The surface this antibody covered was mostly helix: a stretch rich in charged and amide side chains, carrying an exposed tyrosine and bordered by a short loop. It belonged to the phenylalanine–tRNA ligase beta subunit of a Dehalococcoidia bacterium. Nothing here was measured, and every structure and verdict on binding came from computation.

The target sequence was: MGLPGYGTKDYQAIPRFLCVTGDIALVVDEQVSYRSMENTIQSFSLVTRVTLFDLYRVEQIPEGKKSFAISIIYQSPNHTLTDEEVDQRQEQMLDRLYQELGASLRD

The starting antibody Fv, numbered sequentially along each chain, was: VH: QVQLKESGPGLVAPSQSLSITCTVSGFSLTDDGVHWVRQPPGKGLEWLGVIVSNGSTSYNSALMSRVSISKDNSKSQVFLKMKSLQTDDTAMYYCARVNSGGYYSAYRMEYWGQGTSVTVSS VL: QAVVTQESALTTSPGETVTLTCRSSTGALTEDSLLNWVQEKPDHLFTGLIGGVSNRFPGVPARFSGSLIGDKAALTITGAQTEDEAIYFCALWSNKVLVFGGGTKLTVL

The two are predicted to dock like this:
Amino acid sequence: MGLPGYGTKDYQAIPRFLCVTGDIALVVDEQVSYRSMENTIQSFSLVTRVTLFDLYRVEQIPEGKKSFAISIIYQSPNHTLTDEEVDQRQEQMLDRLYQELGASLRD
Amino acid sequence: QVQLKESGPGLVAPSQSLSITCTVSGFSLTDDGVHWVRQPPGKGLEWLGVIVSNGSTSYNSALMSRVSISKDNSKSQVFLKMKSLQTDDTAMYYCARVNSGGYYSAYRMEYWGQGTSVTVSS
Amino acid sequence: QAVVTQESALTTSPGETVTLTCRSSTGALTEDSLLNWVQEKPDHLFTGLIGGVSNRFPGVPARFSGSLIGDKAALTITGAQTEDEAIYFCALWSNKVLVFGGGTKLTVL
């Protein structure tokens, strides 16, 4: 979307590069807060937005655990990210979430 | 203050099993994970495995058939068990904390134990 | 499994700036790489220096800094001191495994 920086007219500048959205579902222990996960995800470069859009405790989730469905928006200020770049960053993020919070992908 | 201390048997006969206990203080095993690392005499560091805060484990693939890691959160203890020891398992054995660092923290292995010497000899 | 490569040995002098590097076989290191720099001093005394690429741990002298140089991670000691003579390891956490480099023995003459 737009940001200041265009021409001489009074309009809002448009972001020059597309966002990439990555949706993930994470299984964590019941006591792990969304805020802890959000803080870790937000610490990664190129992450511009993190949104929780579902939380569930259904039979396919092991007892004592819950699942967060999270939408992550990646954007670079200087180019459109490739799928490979996003995949690399997401793998690093998942490795960190596992190490720090014991989080794992839901299937 | 964060501390880790390894306690092991010192001397082990070939083909026997090794048990080392890492006792931690200054943090909770429900918040942070613990790595096991060894250093054979005159060599570099070899990672053995980790137990993360929720009890999940990951291991060095070359050793995974012989290594198991467990913990008792209430006793602040992490256990390394290694079977079928041979003379080339002689090393200093260390535990190290991985810190759940929050927003500004990267992955952190800040604190290490002093290590315990294990010699495998007849 | 990644292979992490470091210089085997470097020599410097007190007051000089020296840079140690760390490379991964699996690709370029980035600002988000889960890297550690660890110092081994005599009598098997291990301490962490840097978490991630650049985050200096509390109590680590300001002369130690971490960065990226091209595809590699770098540990720079600005104004090396004789007590900095040690072995320096980098370690990379990736795909649920930790891989240590071979370590760089730094000599300060």

At the outset, the heavy chain lay over the target's Y98, Q99 and G102, while the light chain reached from that same helix across to F44 and S45. Each trial was built on the best design so far, the incumbent, and compared with it.

The first trial made three heavy-chain replacements, V50→P, S53→R and Y103→F. V50 had grazed the target's Q99, S53 had brushed E100 through G102, and Y103 had no steady contact. The variant ranked worse. It had no reliable pose, so the cause was unclear, although proline may have distorted the strand leading into CDR-H2.

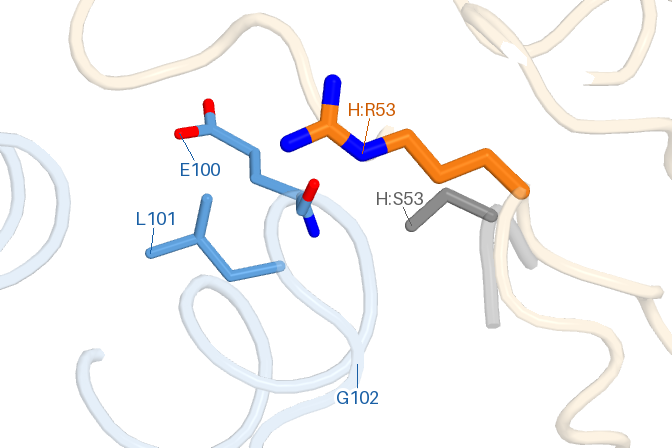
Heavy-chain S53→R is shown near target E100, L101 and G102, with the old side chain gray, the new one orange and target residues blue. In every panel, a dashed line is a polar contact in that particular model; the text goes by what most predictions agree on, which may be fewer bonds.

The second trial combined heavy-chain S100→Y and Y107→E with light-chain N95→H. S100 had skimmed the target's E100, Y107 had rested on Q99, and N95 had hydrogen-bonded through its backbone to D95. This design was predicted to bind better and became the incumbent. Y100 now lay against Q99, which E107 no longer held. H95 kept the backbone bond while also packing against and hydrogen-bonding to the target's E91. Either new ring could have helped, but the credit could not be divided.

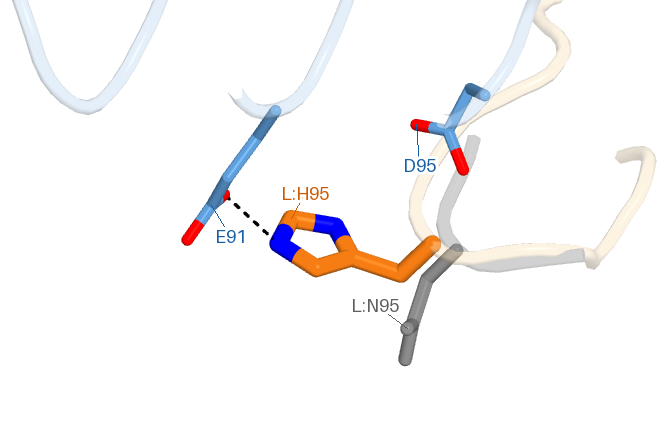
Light-chain N95→H is shown with target E91 and D95.

Next came heavy-chain Y103→F with light-chain E31→R and S33→K. In the incumbent, Y103 leaned on the target's N39, E31 bonded to S45 and formed a salt bridge with R89, and S33 grazed Q92. Predicted binding was much weaker, with no dependable pose. Adding positive charges near R89 plausibly turned attraction into repulsion.

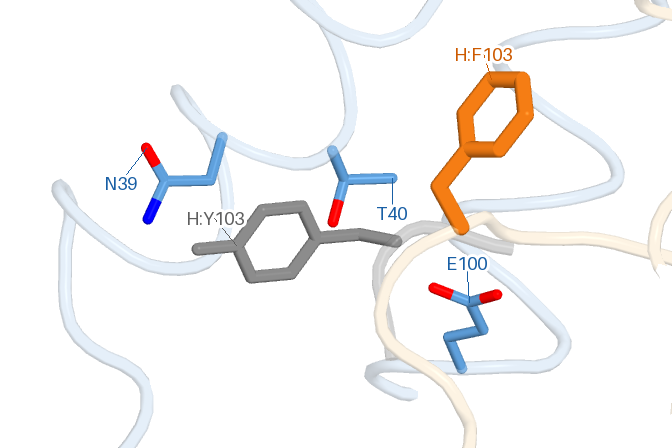
Heavy-chain Y103→F, laid onto the earlier pose, is shown with target N39, T40 and E100.

Heavy-chain S53→P was then tried alone, at a serine that only brushed the target's L101 and G102. The calculation strongly disfavored it, and no convincing pose emerged. Such slight contacts could hardly explain that, so proline probably disturbed the shape of CDR-H2.

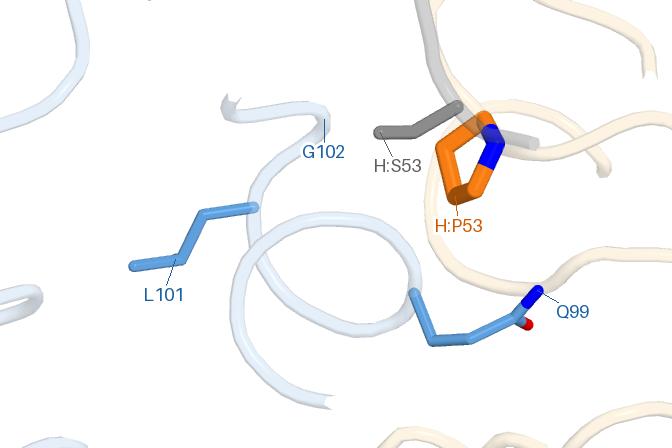
Heavy-chain S53→P is shown with target Q99, L101 and G102.

The fifth trial was heavy-chain G33→S, at a CDR-H1 glycine with no steady target contact. It ranked far better and joined the incumbent. The serine itself only grazed the target's Q99, but heavy-chain S105 gained backbone and side-chain hydrogen bonds to R96. The benefit therefore looked indirect, perhaps because serine, being less flexible than glycine, steadied the neighboring loops.

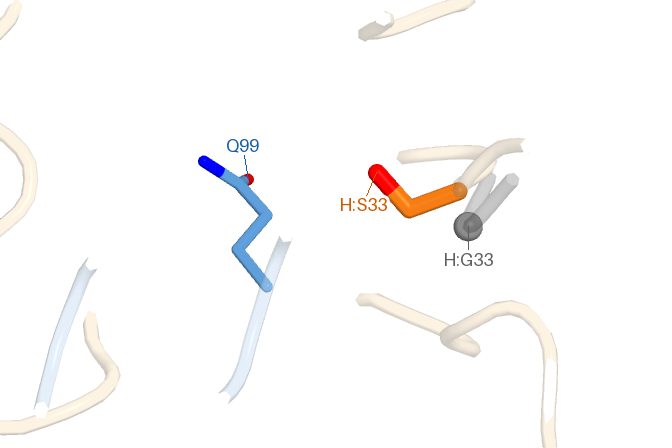
Heavy-chain G33→S is shown with target Q99.

The sixth trial brought together heavy-chain V52→L and Y100→F and light-chain D32→N. V52 sat against the target's Y98. Y100 by now covered R96, Q99 and E100 and hydrogen-bonded to Q99. D32 nestled against F44 and S45, bonded to the backbone and side chain of S45, and formed a salt bridge with R89. The combination was predicted to bind far worse. L52 reached Q99 as well as Y98, but F100 kept only its packing, and N32 held S45 without the salt bridge. Heavy-chain H35, N54 and S56 also lost hydrogen bonds, though S58 gained one. Similar shapes apparently could not make up for the missing polar chemistry.

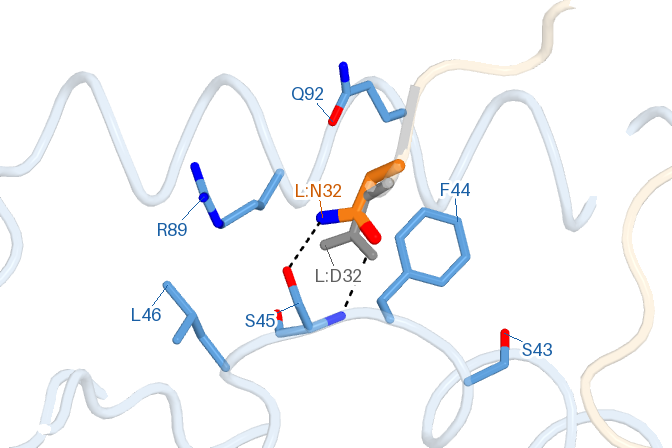
Light-chain D32→N is shown with target F44, S45 and R89.

Heavy-chain S56→G and Y100→S followed, along with light-chain T30→D. S56 had hydrogen-bonded to the target's Y98, Y100 had spanned R96, Q99 and E100, and T30 had rested on R89. This variant ranked worse. D30 gained a salt bridge to R89 and a hydrogen bond to Q92, but G56 and S100 hardly reached the target. The heavy-chain losses seemingly outweighed the new ion pair.

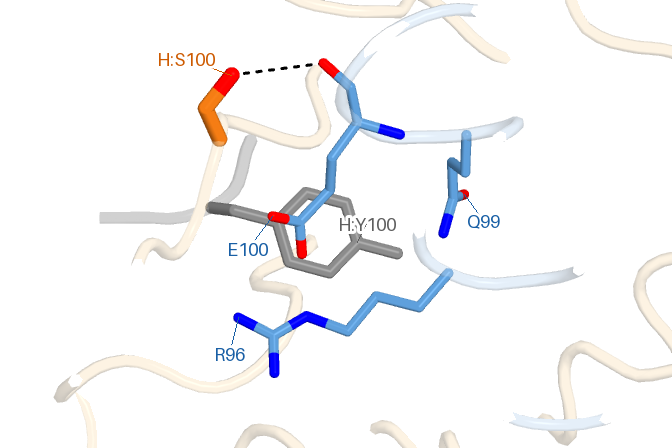
Heavy-chain Y100→S is shown with target R96, Q99 and E100.

The eighth trial joined heavy-chain E107→Y to light-chain D32→E and L34→K. E107 had no steady partner, D32 linked the target's S45 and R89, and L34 lay on D95 and R96. The set was predicted to be strongly deleterious and gave no trustworthy pose. Glutamate may have been too long for the aspartate's niche, and lysine would have put positive charge beside R96.

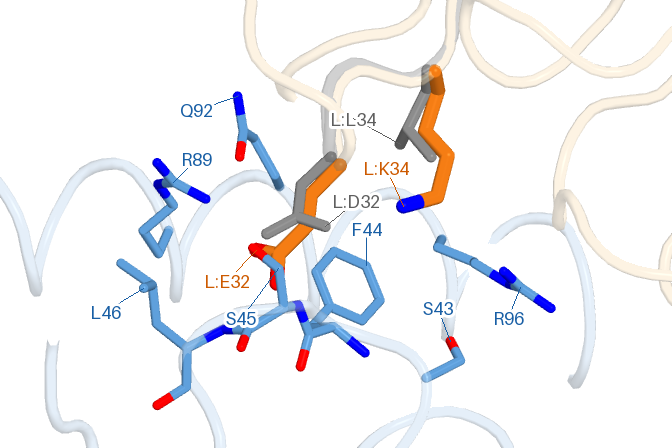
Light-chain D32→E and L34→K, laid onto the earlier pose, are shown with target S45, R89 and R96.

Then came heavy-chain A106→H with light-chain A28→Q and W93→T. A106 made no regular contact, and A28 bonded through its backbone to the target's Q88. W93 covered D95, Y98 and Q99 and hydrogen-bonded to the D95 backbone. Predicted binding was weaker. H106 just grazed R96 and Q28 kept the backbone bond, while T93 touched only Q99. Losing the broad indole ring was the likeliest cause, though it was not tested alone.

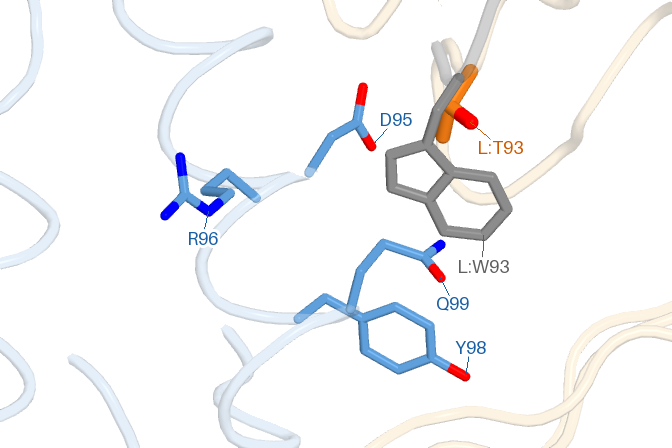
Light-chain W93→T is shown with target D95, R96, Y98 and Q99.

The tenth trial, light-chain D32→G, removed only the side chain that linked the target's S45 and R89. It ranked far worse, and the pose became uncertain. This single replacement suggested that the aspartate was an anchor, since one carboxylate can accept hydrogen bonds from a loop while pairing with an arginine.

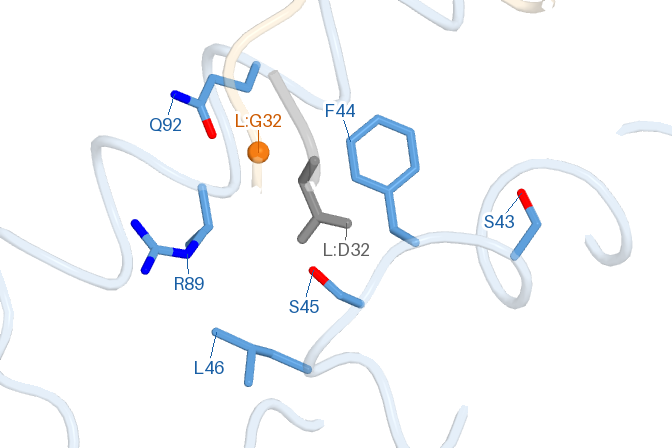
Light-chain D32→G is shown with target F44, S45 and R89.

Heavy-chain D31→E was next combined with light-chain D32→L and L34→Y. D31 had brushed the target's E100, D32 had held S45 and R89, and L34 had packed against D95 and R96. The calculation heavily disfavored this variant and settled on no pose. Leucine could supply none of the aspartate's polar bonds, and tyrosine may have added crowding.

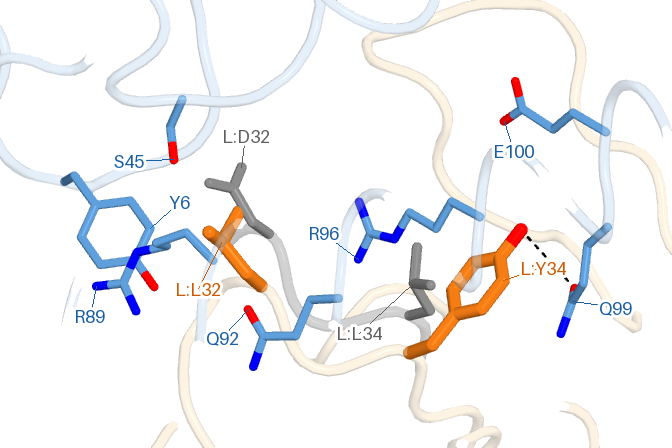
Light-chain D32→L and L34→Y are shown with target S45, R89, Q92 and R96.

The twelfth trial made one replacement, heavy-chain Y100→N, at the ring lying across the target's R96, Q99 and E100. It was predicted to bind worse. Asparagine packed only against E100, and heavy-chain S105 lost a hydrogen bond to R96. As with serine, a small polar side chain seemed unable to cover this stretch of helix.

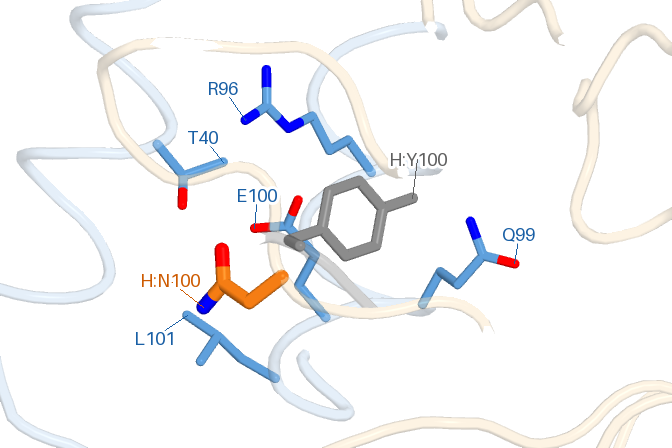
Heavy-chain Y100→N is shown with target R96, Q99 and E100.

Three light-chain replacements followed: E31→T, D32→M and H95→N. E31 had leaned on the target's S45, D32 had bonded to S45 and R89, and H95 had engaged E91 and D95. Predicted binding was far weaker, and no pose was credible. Losing the acidic pair near R89 was a reasonable explanation, although the histidine may also have mattered.

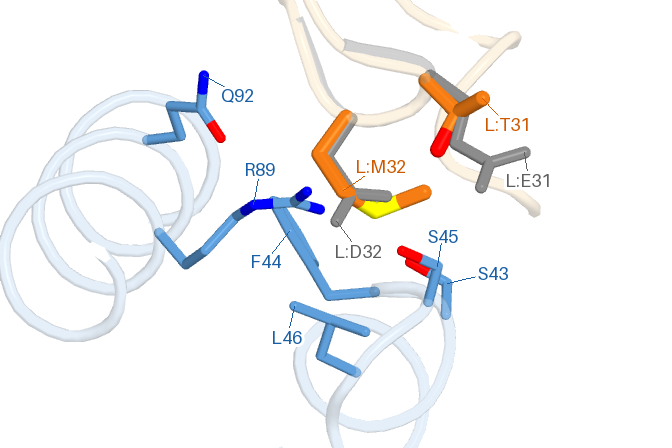
Light-chain E31→T and D32→M, laid onto the earlier pose, are shown with target F44, S45 and R89.

The fourteenth trial was light-chain S94→P, where the serine scarcely met the target's D95. It ranked much worse and lacked a reliable pose. Proline may have bent CDR-L3, displacing its neighbors W93, H95 and K96, which all bonded to the target's D95.

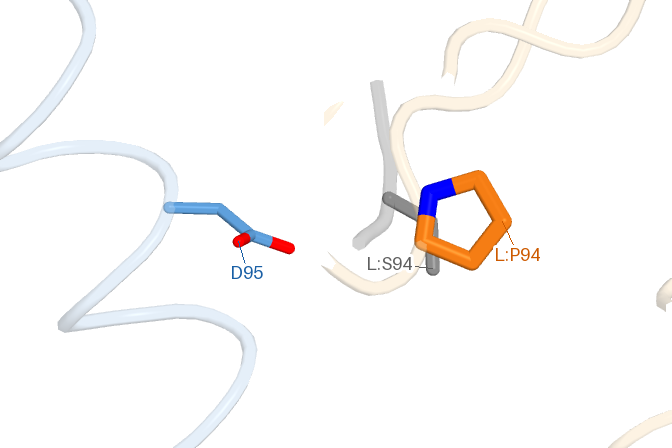
Light-chain S94→P is shown with target D95.

Heavy-chain N54→H then accompanied light-chain L34→D and H95→R. N54 had hydrogen-bonded to the backbone of the target's G102, L34 had rested on D95 and R96, and H95 had contacted E91 and D95. Together they were predicted to be highly deleterious, leaving the pose unresolved. An aspartate beside the target's D95 might have been repelled, but any of the three could have been responsible.

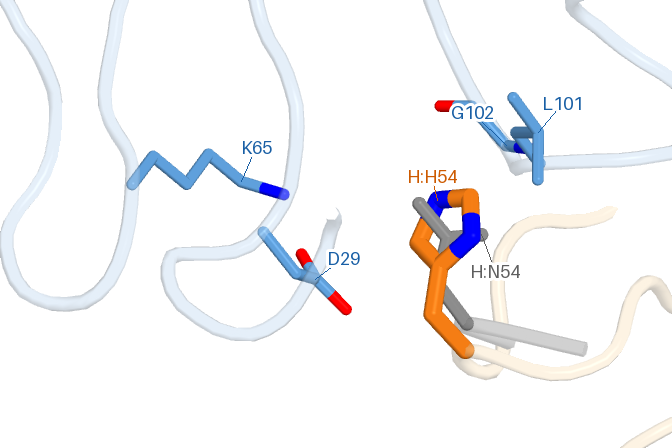
Heavy-chain N54→H, laid onto the earlier pose, is shown with target D29, K65, L101 and G102.

The sixteenth trial made heavy-chain D31→R, S58→I and A106→G. D31 and S58 had lightly touched the target's E100 and Y98, respectively, and A106 had no steady partner. The design was predicted to bind much worse, with no dependable pose. The old contacts did not explain this.

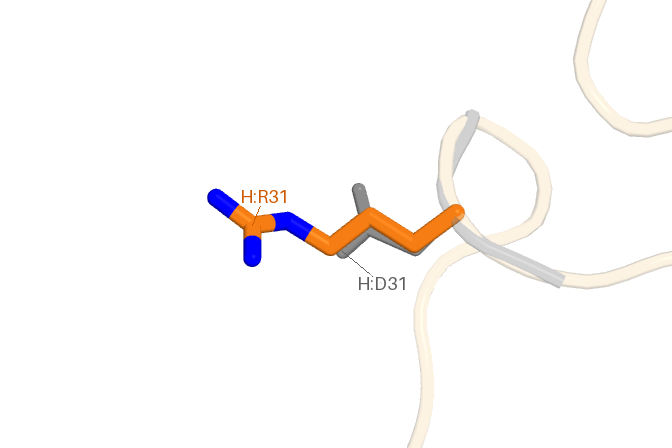
Heavy-chain D31→R is shown laid onto the earlier pose, with no target residue close enough to draw.

Light-chain S33→Y replaced a serine that just reached the target's Q92. It was strongly disfavored by the calculation, and no clear pose formed. As perhaps with lysine earlier, a large side chain here may have crowded the interface or shifted the adjacent D32.

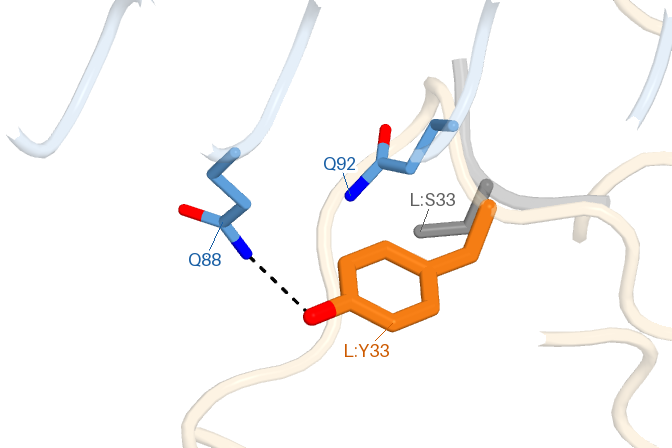
Light-chain S33→Y is shown with target Q88 and Q92.

The best design overall came from the fifth trial and carried heavy-chain G33→S, S100→Y and Y107→E with light-chain N95→H. It ranked far better than the start, and its interface was predicted with confidence.

Its sequence was: VH: QVQLKESGPGLVAPSQSLSITCTVSGFSLTDDSVHWVRQPPGKGLEWLGVIVSNGSTSYNSALMSRVSISKDNSKSQVFLKMKSLQTDDTAMYYCARVNYGGYYSAERMEYWGQGTSVTVSS VL: QAVVTQESALTTSPGETVTLTCRSSTGALTEDSLLNWVQEKPDHLFTGLIGGVSNRFPGVPARFSGSLIGDKAALTITGAQTEDEAIYFCALWSHKVLVFGGGTKLTVL

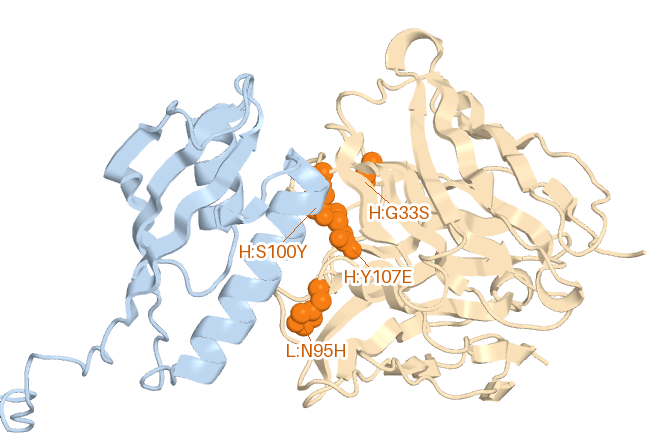
The final complex is shown with the target pale blue, the binder pale orange and the side chains that differ from the start as orange spheres.

So what did this target want? The predictions favored a short acid at light-chain 32, linking the target's S45 and R89, and a tyrosine at heavy-chain 100, covering R96, Q99 and E100 while hydrogen-bonding to Q99. They also favored serine over glycine at heavy-chain 33. With less certainty, because these were changed only in combination, they favored light-chain W93 and L34 against the helix, light-chain H95 beside E91, and small polar groups at heavy-chain 54 and 56 for G102 and Y98. They disfavored proline at heavy-chain 53 or light-chain 94, bulk at light-chain 33 and, more tentatively, added positive charge near the target's R89 and R96. Even positions that hardly touched the target could decide the predicted outcome.